A largely helical protein surface that mixes leucines, phenylalanines and a valine with glutamates and lysines poses an awkward chemical problem. A binder has to cover the hydrophobic side chains without stranding the neighboring charges away from water. Here that surface belongs to a type II toxin-antitoxin system toxin of the RelE/ParE family from a Saprospiraceae bacterium, and the binder is an antibody Fv. Every structure and every effect on binding below is a computational prediction, with nothing measured.

Target sequence: MEIRFAKTATFDLNNILEYHSNEWGEKAAVKFQSKLEHLMNLISSNSYLGVLENSWNRIYGILLIKNVRVYYRIRDEKLIIPALKTESLTKIPYTKASIKIKI

Starting Fv: VH: QVQLVQSGAEVKKPGSSVKVSCKSSGGSLFFSSISWVRQAPGQGLDWMGGINLFFRRTAYAQKFQGRVTISADIFSNTAYMELNSLTSEDTAVYFCARLSFGPTLEPTEVWGQGTTVTVSS VL: QSALTQPPAVSGTPGQRVTISCSGSDSNIGSLDVNWYQQFPGTAPKLLIYSNKPASSVVPDRFSGSKSGTSASLAISGLQSEDEAEYYCAASDYVKATSVFGGGTQLTVL

A model of the two together, with the target as the first chain:
């Protein structure tokens, strides 16, 4: 199944990574990335793993890690990710910083 | 099975530019790093730069800074390397390589077949 | 002139243990892990060692990586004729925020 992240979900990802930039080293950041990819593959094999969160738009939610939830829907055999949300992102304003990843 | 398929060989004149594509079949480039590495005839590997879309990082070797641009398009699942102001010393095989990690951080690295770029007058 | 220095050639006979050295600096090998690549003539390189350990279960156990200070080593035990190839070390550099390959070492099996 083809996986598509909406621009809003890419923005949500960037906010999550910036929020954790002082807490996560490279290993933790790469593990978060690989967990997200693994979850997308699991949903591609079983689309109903998540909980129906919005019945009007057929949007499901599923926990990725503590306090981070992924929202998804299936259309035309594509897995679409409109959002990732966390309960804690709005509590601590953070200045722009990025996780340092070797390339 | 993940595969990287690069664009075909190119013959270029000095002062021109080349743009090499690297299409990934299987797995989104969003979850991986792409590196560009070249090899001149009879020479070693020369790391040019790389991109990671997930972490929004792009890096270039000092040798190529200002001449190389690396980008990727997640919708076509294709990475690109553009090298400007070509000289005969840029004659080489250009490789792309994709690095990703499994849930227990096991690495997987796949290389494209290489693209020969010949710069001659 | 790579920031990572390798001997240009190493040789051995079948069954021997050989090592290939890679010398760097504090900003690369001294602080970060080292990868090793194997390349046969006319083919793309293959990741052999990732972060001083075999990259996958298909890499034979006779290949191993290590580092000490600003130097790294690839060891090949039980040398076989199919090990004849070019070997490159690679590392990131945290000052330059880039990666680099060593100059390469041609391994010949006599």
């Amino acid at each position: 199944m083809e996986i598509r992240f909406a621009k809003t979900a890419t923005f949500d990802l960037n906010n999550i990574l910036e929020y954790h930039s002082n807490e996560w080293g490279e290993k933790a950041a790469v593990k978060f990335q690989s967990k997200l990819e693994h979850l997308m593959n699991l949903i591609s094999s079983n689309s109903y793993l998540g909980v129906l969160e919005n019945s009007w738009n057929r949007i499901y939610g599923i926990l990725l890690i503590k306090n981070v939830r992924v929202y998804y829907r299936i259309r035309d055999e594509k897995l679409i990710i409109p959002a990732l949300k966390t309960e804690s992102l709005t509590k601590i304003p953070y200045t722009k910083a990025s996780i340092k990843i070797k390339i | 099975q993940v595969q990287l398929v690069q664009s075909g060989a190119e013959v270029k004149k000095p002062g021109s530019s080349v743009k090499v594509s690297c299409k990934s079949s299987g797995g989104s480039l969003f979850f991986s790093s792409i590196s560009w590495v070249r090899q001149a005839p009879g020479q070693g590997l020369d790391w040019m730069g790389g991109i990671n879309l997930f972490f929004r990082r792009t890096a270039y070797a000092q040798k190529f800074q200002g001449r190389v641009t690396i980008s990727a398009d997640i919708f076509s699942n294709t990475a690109y390397m553009e090298l400007n102001s070509l000289t005969s010393e840029d004659t080489a095989v250009y490789f792309c390589a994709r690095l990703s990690f499994g849930p227990t951080l096991e690495p997987t690295e796949v290389w494209g077949q290489g693209t020969t770029v010949t710069v001659s007058s | 002139q790579s920031a990572l220095t390798q001997p240009p050639a190493v040789s051995g006979t079948p069954g021997q243990r050989v090592t290939i050295s890679c010398s760097g600096s504090d900003s690369n090998i001294g602080s970060l892990d080292v990868n090793w690549y194997q390349q046969f003539p006319g083919t793309a390189p293959k990741l052999l060692i990732y972060s001083n350990k075999p990259a996958s279960s298909v890499v034979p156990d006779r290949f191993s990586g290590s580092k000490s200070g600003t130097s790294a080593s690839l060891a090949i035990s039980g040398l076989q004729s199919e090990d004849e190839a070019e070997y490159y070390c690679a590392a990131s550099d945290y000052v330059k925020a880039t990666s680099v390959f060593g100059g390469g070492t041609q391994l010949t099996v006599l």

Binder residues carry the prefix VH or VL, and numbering runs sequentially along each chain rather than by an antibody scheme. In the starting model, VH F30, F31, F54 and F55 cover a patch that includes target F5, L13, L17, F32 and L36. CDR-H3 lies along the target helix from K27 to H38, and both chains reach the target's C-terminal tail. Each trial is compared with the reference, the best design up to that point.

Trial 1, VH F31W + VL L32W, gives a far poorer predicted binder. In the reference, VH F31 rests against target F5, L36 and E37 and makes a backbone hydrogen bond to Q33, while VL L32 leans on target K102. The variant has no reliable docked model, so its contacts are unknown. An indole may be too large for either site.

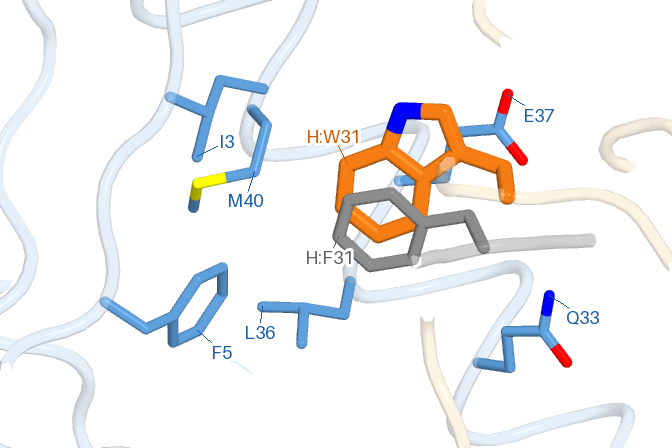
VH F31W beside target F5, Q33, L36, E37 and M40, with the old side chain in gray, the new one in orange and target residues in blue. Here and below, any dashes link polar atoms that lie close in one sampled model; the text follows the consensus of the predictions, so the two can differ.

In trial 2, VH F31Y + R56Y + L105M is computed to be strongly unfavorable. Tyrosine adds a hydroxyl to the VH F31 ring in partly hydrophobic surroundings. VH R56 hydrogen-bonds to target N14 and forms a salt bridge with E18, which tyrosine cannot do. VH L105 lies across target K27, V30 and K31, where methionine would be a more flexible substitute. With no dependable pose, these possible costs cannot be separated.

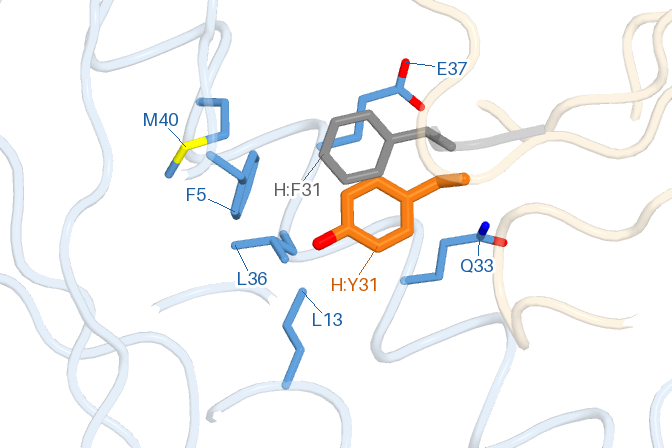
VH F31Y, overlaid on the reference pose, near target F5, L13, Q33, L36 and E37.

Trial 3 brings VH F30G + I51M + R56H, which underperforms badly in silico. Glycine removes the ring that covers target L13, and histidine is too short and too weakly basic to be a likely replacement in the salt bridge to target E18. VH I51 only grazes target I103. The variant is not placed with confidence, so these remain inferences from the old contacts.

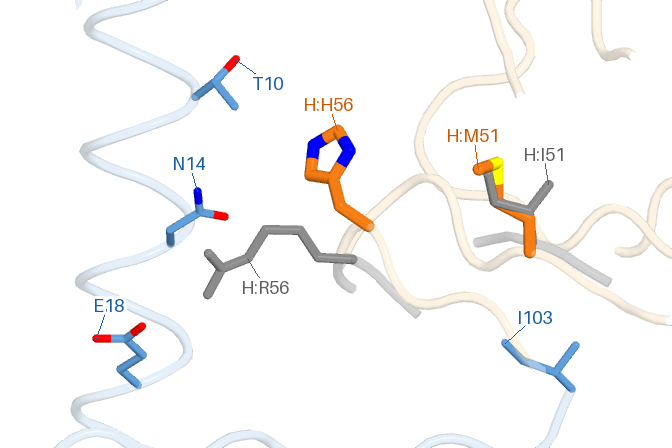
VH R56H and I51M, overlaid on the reference pose, with target T10, N14, E18 and I103.

VH F30K + S32T + P103D, in trial 4, is predicted to be very harmful. Charged residues replace the nonpolar contacts of VH F30 with target L13 and of VH P103 with target H38, while VH S32 has only a marginal contact with target Q33. No clear pose emerges. The cost of drawing charges out of water is one plausible contribution.

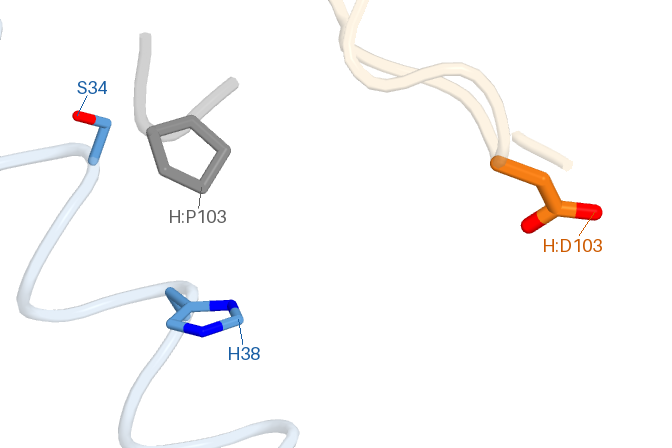
VH P103D, overlaid on the reference pose, next to target S34 and H38.

Trial 5 combines VH F54H + R57W + VL S92K, and the result is a much poorer predicted binder. VH F54 sits in a pocket lined by target L13, L17, F32, Q33 and L36, which probably suits a polar imidazole less well. VH R57 hydrogen-bonds to the backbone of target I101, and the new VL lysine replaces a serine touching target K102, risking repulsion. The docking is too uncertain to tell which matters.

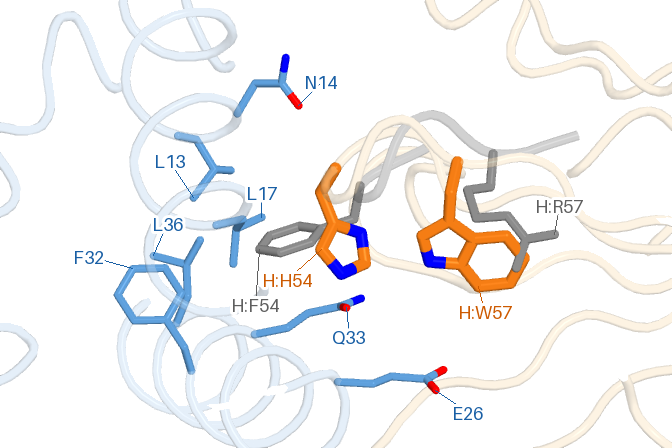
VH F54H and R57W, shown with target L13, N14, L17, F32, Q33 and L36.

For trial 6, VH F30I + G102P is computed to be highly unfavorable. Isoleucine keeps hydrophobic character near target L13, though with a different shape. VH G102 makes a backbone hydrogen bond to target S34, and proline both lacks an amide hydrogen and restricts the backbone. It could disturb this part of the loop, but there is no trustworthy model to confirm that.

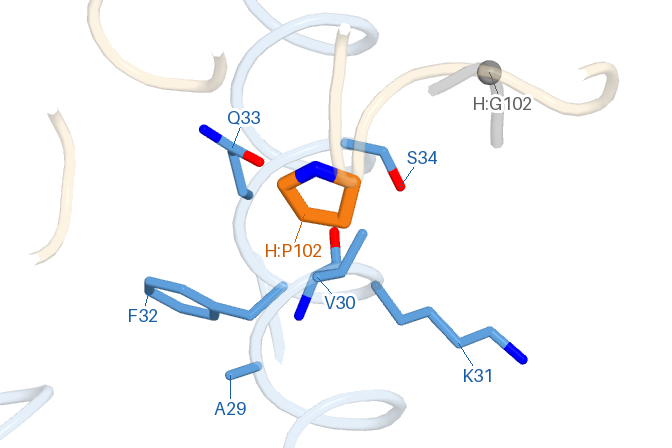
VH G102P, overlaid on the reference pose, against target residues A29 through S34.

In trial 7, VH S32D + F54Y + VL S92L underperforms by a wide margin in silico. Tyrosine would bring a hydroxyl into the mostly nonpolar pocket of VH F54, and aspartate puts a charge at the edge of target Q33. Leucine adds bulk beside target K102. The complex again has no well-defined pose.

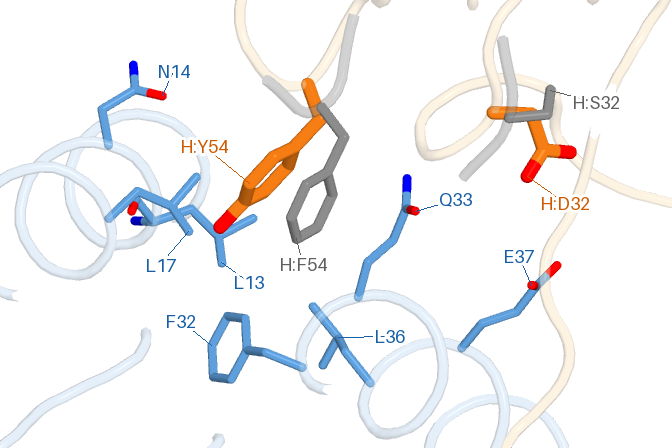
VH F54Y and S32D, overlaid on the reference pose, among target L13, L17, F32, Q33, L36 and E37.

Trial 8, VH G50I + F54Q, is predicted to be severely harmful. VH G50 just brushes target I103 and may have little room for a branched side chain. Glutamine gives up the ring at VH 54, and no credible pose results. Histidine, tyrosine and glutamine are all more polar than phenylalanine, which suggests that this pocket prefers pure hydrocarbon, although each comes with other mutations.

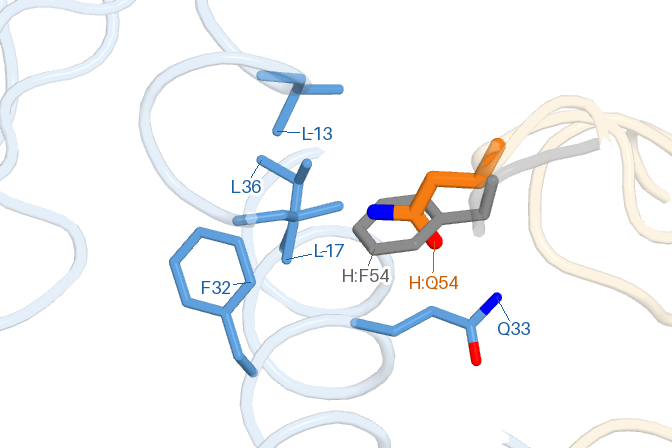
VH F54Q, overlaid on the reference pose, with target L13, L17, F32, Q33 and L36.

With VH G50M + R57F + L105W, trial 9 yields a far poorer predicted binder. All three positions gain hydrophobic bulk. Phenylalanine cannot reproduce an arginine side-chain hydrogen bond at target I101, and tryptophan would have to fit where leucine meets target K27, V30 and K31. Crowding is possible, but the variant cannot be docked reliably.

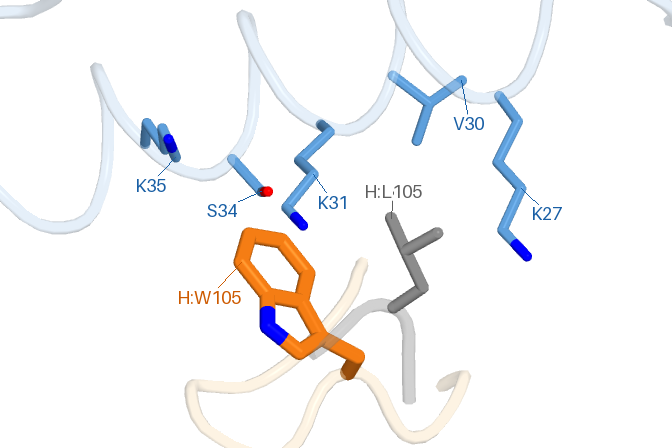
VH L105W, overlaid on the reference pose, near target K27, V30, K31, S34 and K35.

In trial 10, VH P103L + VL K96D outperforms the reference in silico. Where proline touches only target H38, leucine lies against S34, K35 and H38 and makes a backbone hydrogen bond to K31. Replacing proline frees the backbone and restores an amide hydrogen, and leucine can cover the hydrocarbon stem of a lysine. VL 96 has no persistent target contact before or after, though its charge reversal might suit a lysine-rich target. The contacts point toward the leucine without isolating it. Both mutations enter the reference.

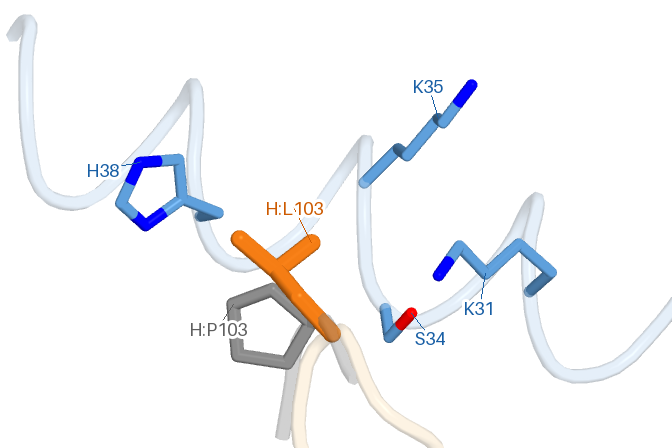
VH P103L alongside target K31, S34, K35 and H38.

Trial 11 introduces VH T104G + VL L32R + D33N, a better predicted binder than that new reference. VL D33 has no lasting target contact, whereas asparagine hydrogen-bonds to target E26, plausibly because a neutral amide can donate to a carboxylate that aspartate would repel. VL R32 gives up the leucine's contact with target K102, and VH 104 stays off the target throughout.

The pose also shifts. VL Y94 gains a backbone hydrogen bond to target E26 and contact with V30, although VL D93 now lies close to the like charge of E26. VH F31 loses its backbone bond to target Q33, VH F55 leaves I101, and VH F75 leaves R4. The gain belongs to the set as a whole, and all three mutations are carried forward.

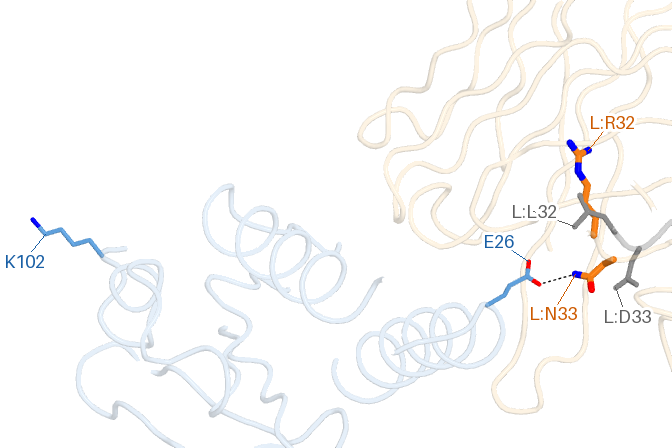
VL D33N and L32R, with target E26 and K102.

Trial 12, VH F31D + VL V95Y, is computed to be very unfavorable. Aspartate replaces the ring against target F5 and L36 and would put a negative charge near E37. VL V95 only skims target E26, A29 and V30, and tyrosine needs considerably more room. The variant has no convincing pose in which to check either idea.

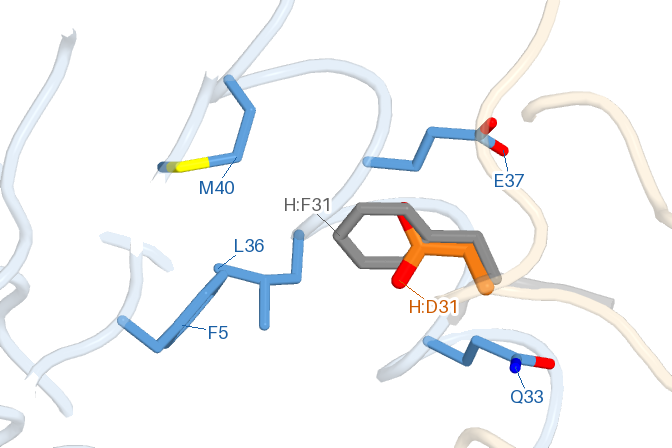
VH F31D, overlaid on the reference pose, near target F5, Q33, L36, E37 and M40.

VH T58I + T108S, in trial 13, is predicted to be harmless, with no clear benefit. Neither position holds a steady target contact before or after, which is consistent with so little change. The reference stays as it is.

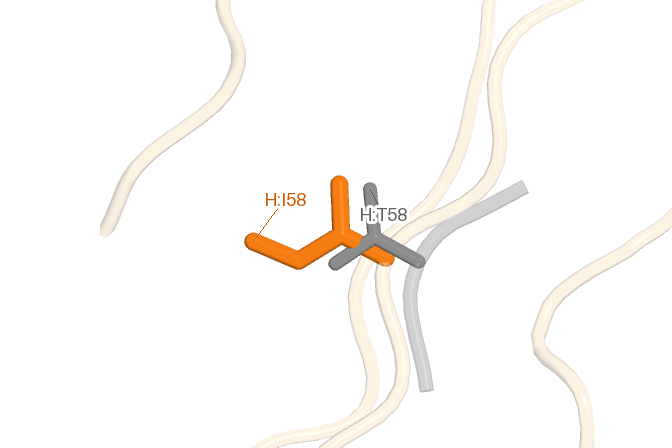
VH T58I, with no target residue close enough to be drawn.

In trial 14, VH F55L + VL V95F underperforms heavily in silico. VH F55 spans target L17, A29 and Q33, but leucine reaches only L17. The new VL phenylalanine sits more firmly on target E26, A29 and V30. Elsewhere, VH F31 regains its backbone bond to target Q33 and VH F75 meets E2, while VH F30 leaves L13, VH R56 stops resting on N14, and VL Y94 loses its backbone bond to E26. The added contacts apparently do not make up for those lost.

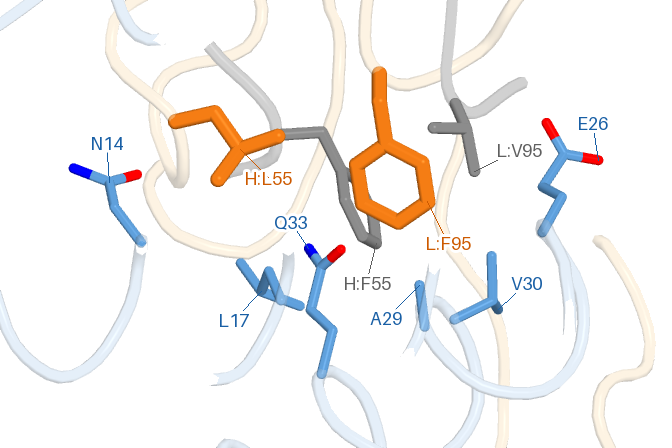
VH F55L and VL V95F, with target N14, L17, E26, A29, V30 and Q33.

Trial 15 makes VH F31E + N52D + F55L, a much poorer predicted binder. Glutamate would face target E37, aspartate adds a charge at the fringe of target Q33, and VH 55 again loses its ring. No pose is dependable. Larger, hydroxylated and acidic replacements at VH 31 all appear in poorer variants, suggesting that both the size and the nonpolarity of phenylalanine matter, though none is tested alone.

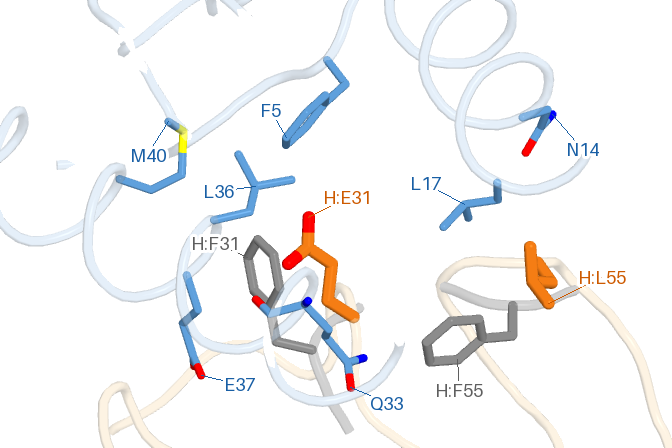
VH F55L and F31E, overlaid on the reference pose, with target F5, L17, Q33, L36 and E37.

In trial 16, VH N52Y + F101M + L105W is predicted to be strongly harmful. Tyrosine turns a marginal contact with target Q33 into a hydrogen bond. Methionine keeps the contact with target V30 and adds a backbone bond to S34, while tryptophan retains target K27 and V30 but trades K31 for E26. VH F31 picks up target Q33, VH F55 picks up V30, and VL V95 gains a backbone bond to E26. However, VH F55 and VL Y94 both lose target Q33, including the latter's hydrogen bond. Tyrosine may displace them, but the contacts do not readily explain so large a drop.

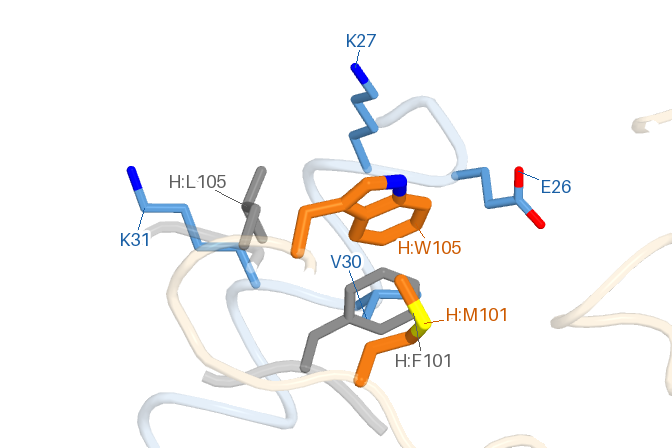
VH L105W and F101M against target E26, K27, V30 and K31.

The best design overall is the one from trial 11, carrying VH P103L + T104G + VL L32R + D33N + K96D. It is a far better predicted binder than the starting Fv, and its interface is modelled with confidence.

Final Fv: VH: QVQLVQSGAEVKKPGSSVKVSCKSSGGSLFFSSISWVRQAPGQGLDWMGGINLFFRRTAYAQKFQGRVTISADIFSNTAYMELNSLTSEDTAVYFCARLSFGLGLEPTEVWGQGTTVTVSS VL: QSALTQPPAVSGTPGQRVTISCSGSDSNIGSRNVNWYQQFPGTAPKLLIYSNKPASSVVPDRFSGSKSGTSASLAISGLQSEDEAEYYCAASDYVDATSVFGGGTQLTVL

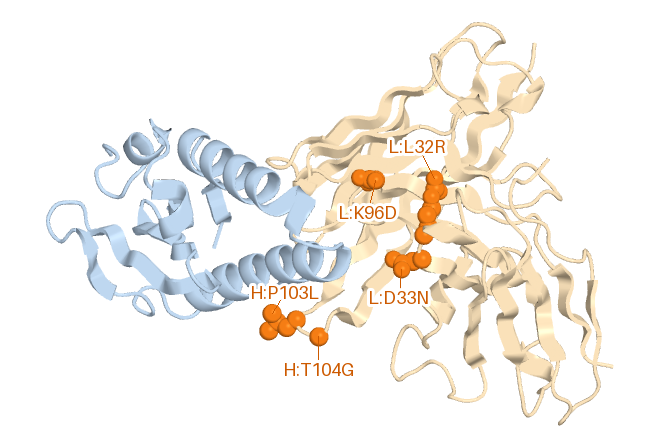
The final complex, with the target in pale blue, the binder in pale orange and side chains that differ from the start as orange spheres.

The predictions favor a hydrophobic center made of phenylalanines: VH F30 on target F5 and L13, VH F31 on F5, L36 and E37, VH F54 in the pocket formed by L13, L17, F32, Q33 and L36, and VH F55 across L17, A29 and Q33. VH R56 borders it at target N14. Along the helix, they favor nonpolar side chains, with VH F101 on target V30, VH L105 over K27, V30 and K31, and VH L103 against K35 and H38 with its backbone bonded to K31. At target E26, they favor neutral hydrogen-bonding partners, supplied by VL N33 and the backbone of VL Y94, which also engages V30 and Q33. The nearby charge of VL D93 remains an untested liability.

The predictions disfavor combinations that put polar or charged groups into the phenylalanine cluster, remove its rings, or add bulk at VH 31, 50 or 105 or VL 95. Since mutations always come in groups, these preferences are inferred, and extra contacts alone do not assure a better predicted binder.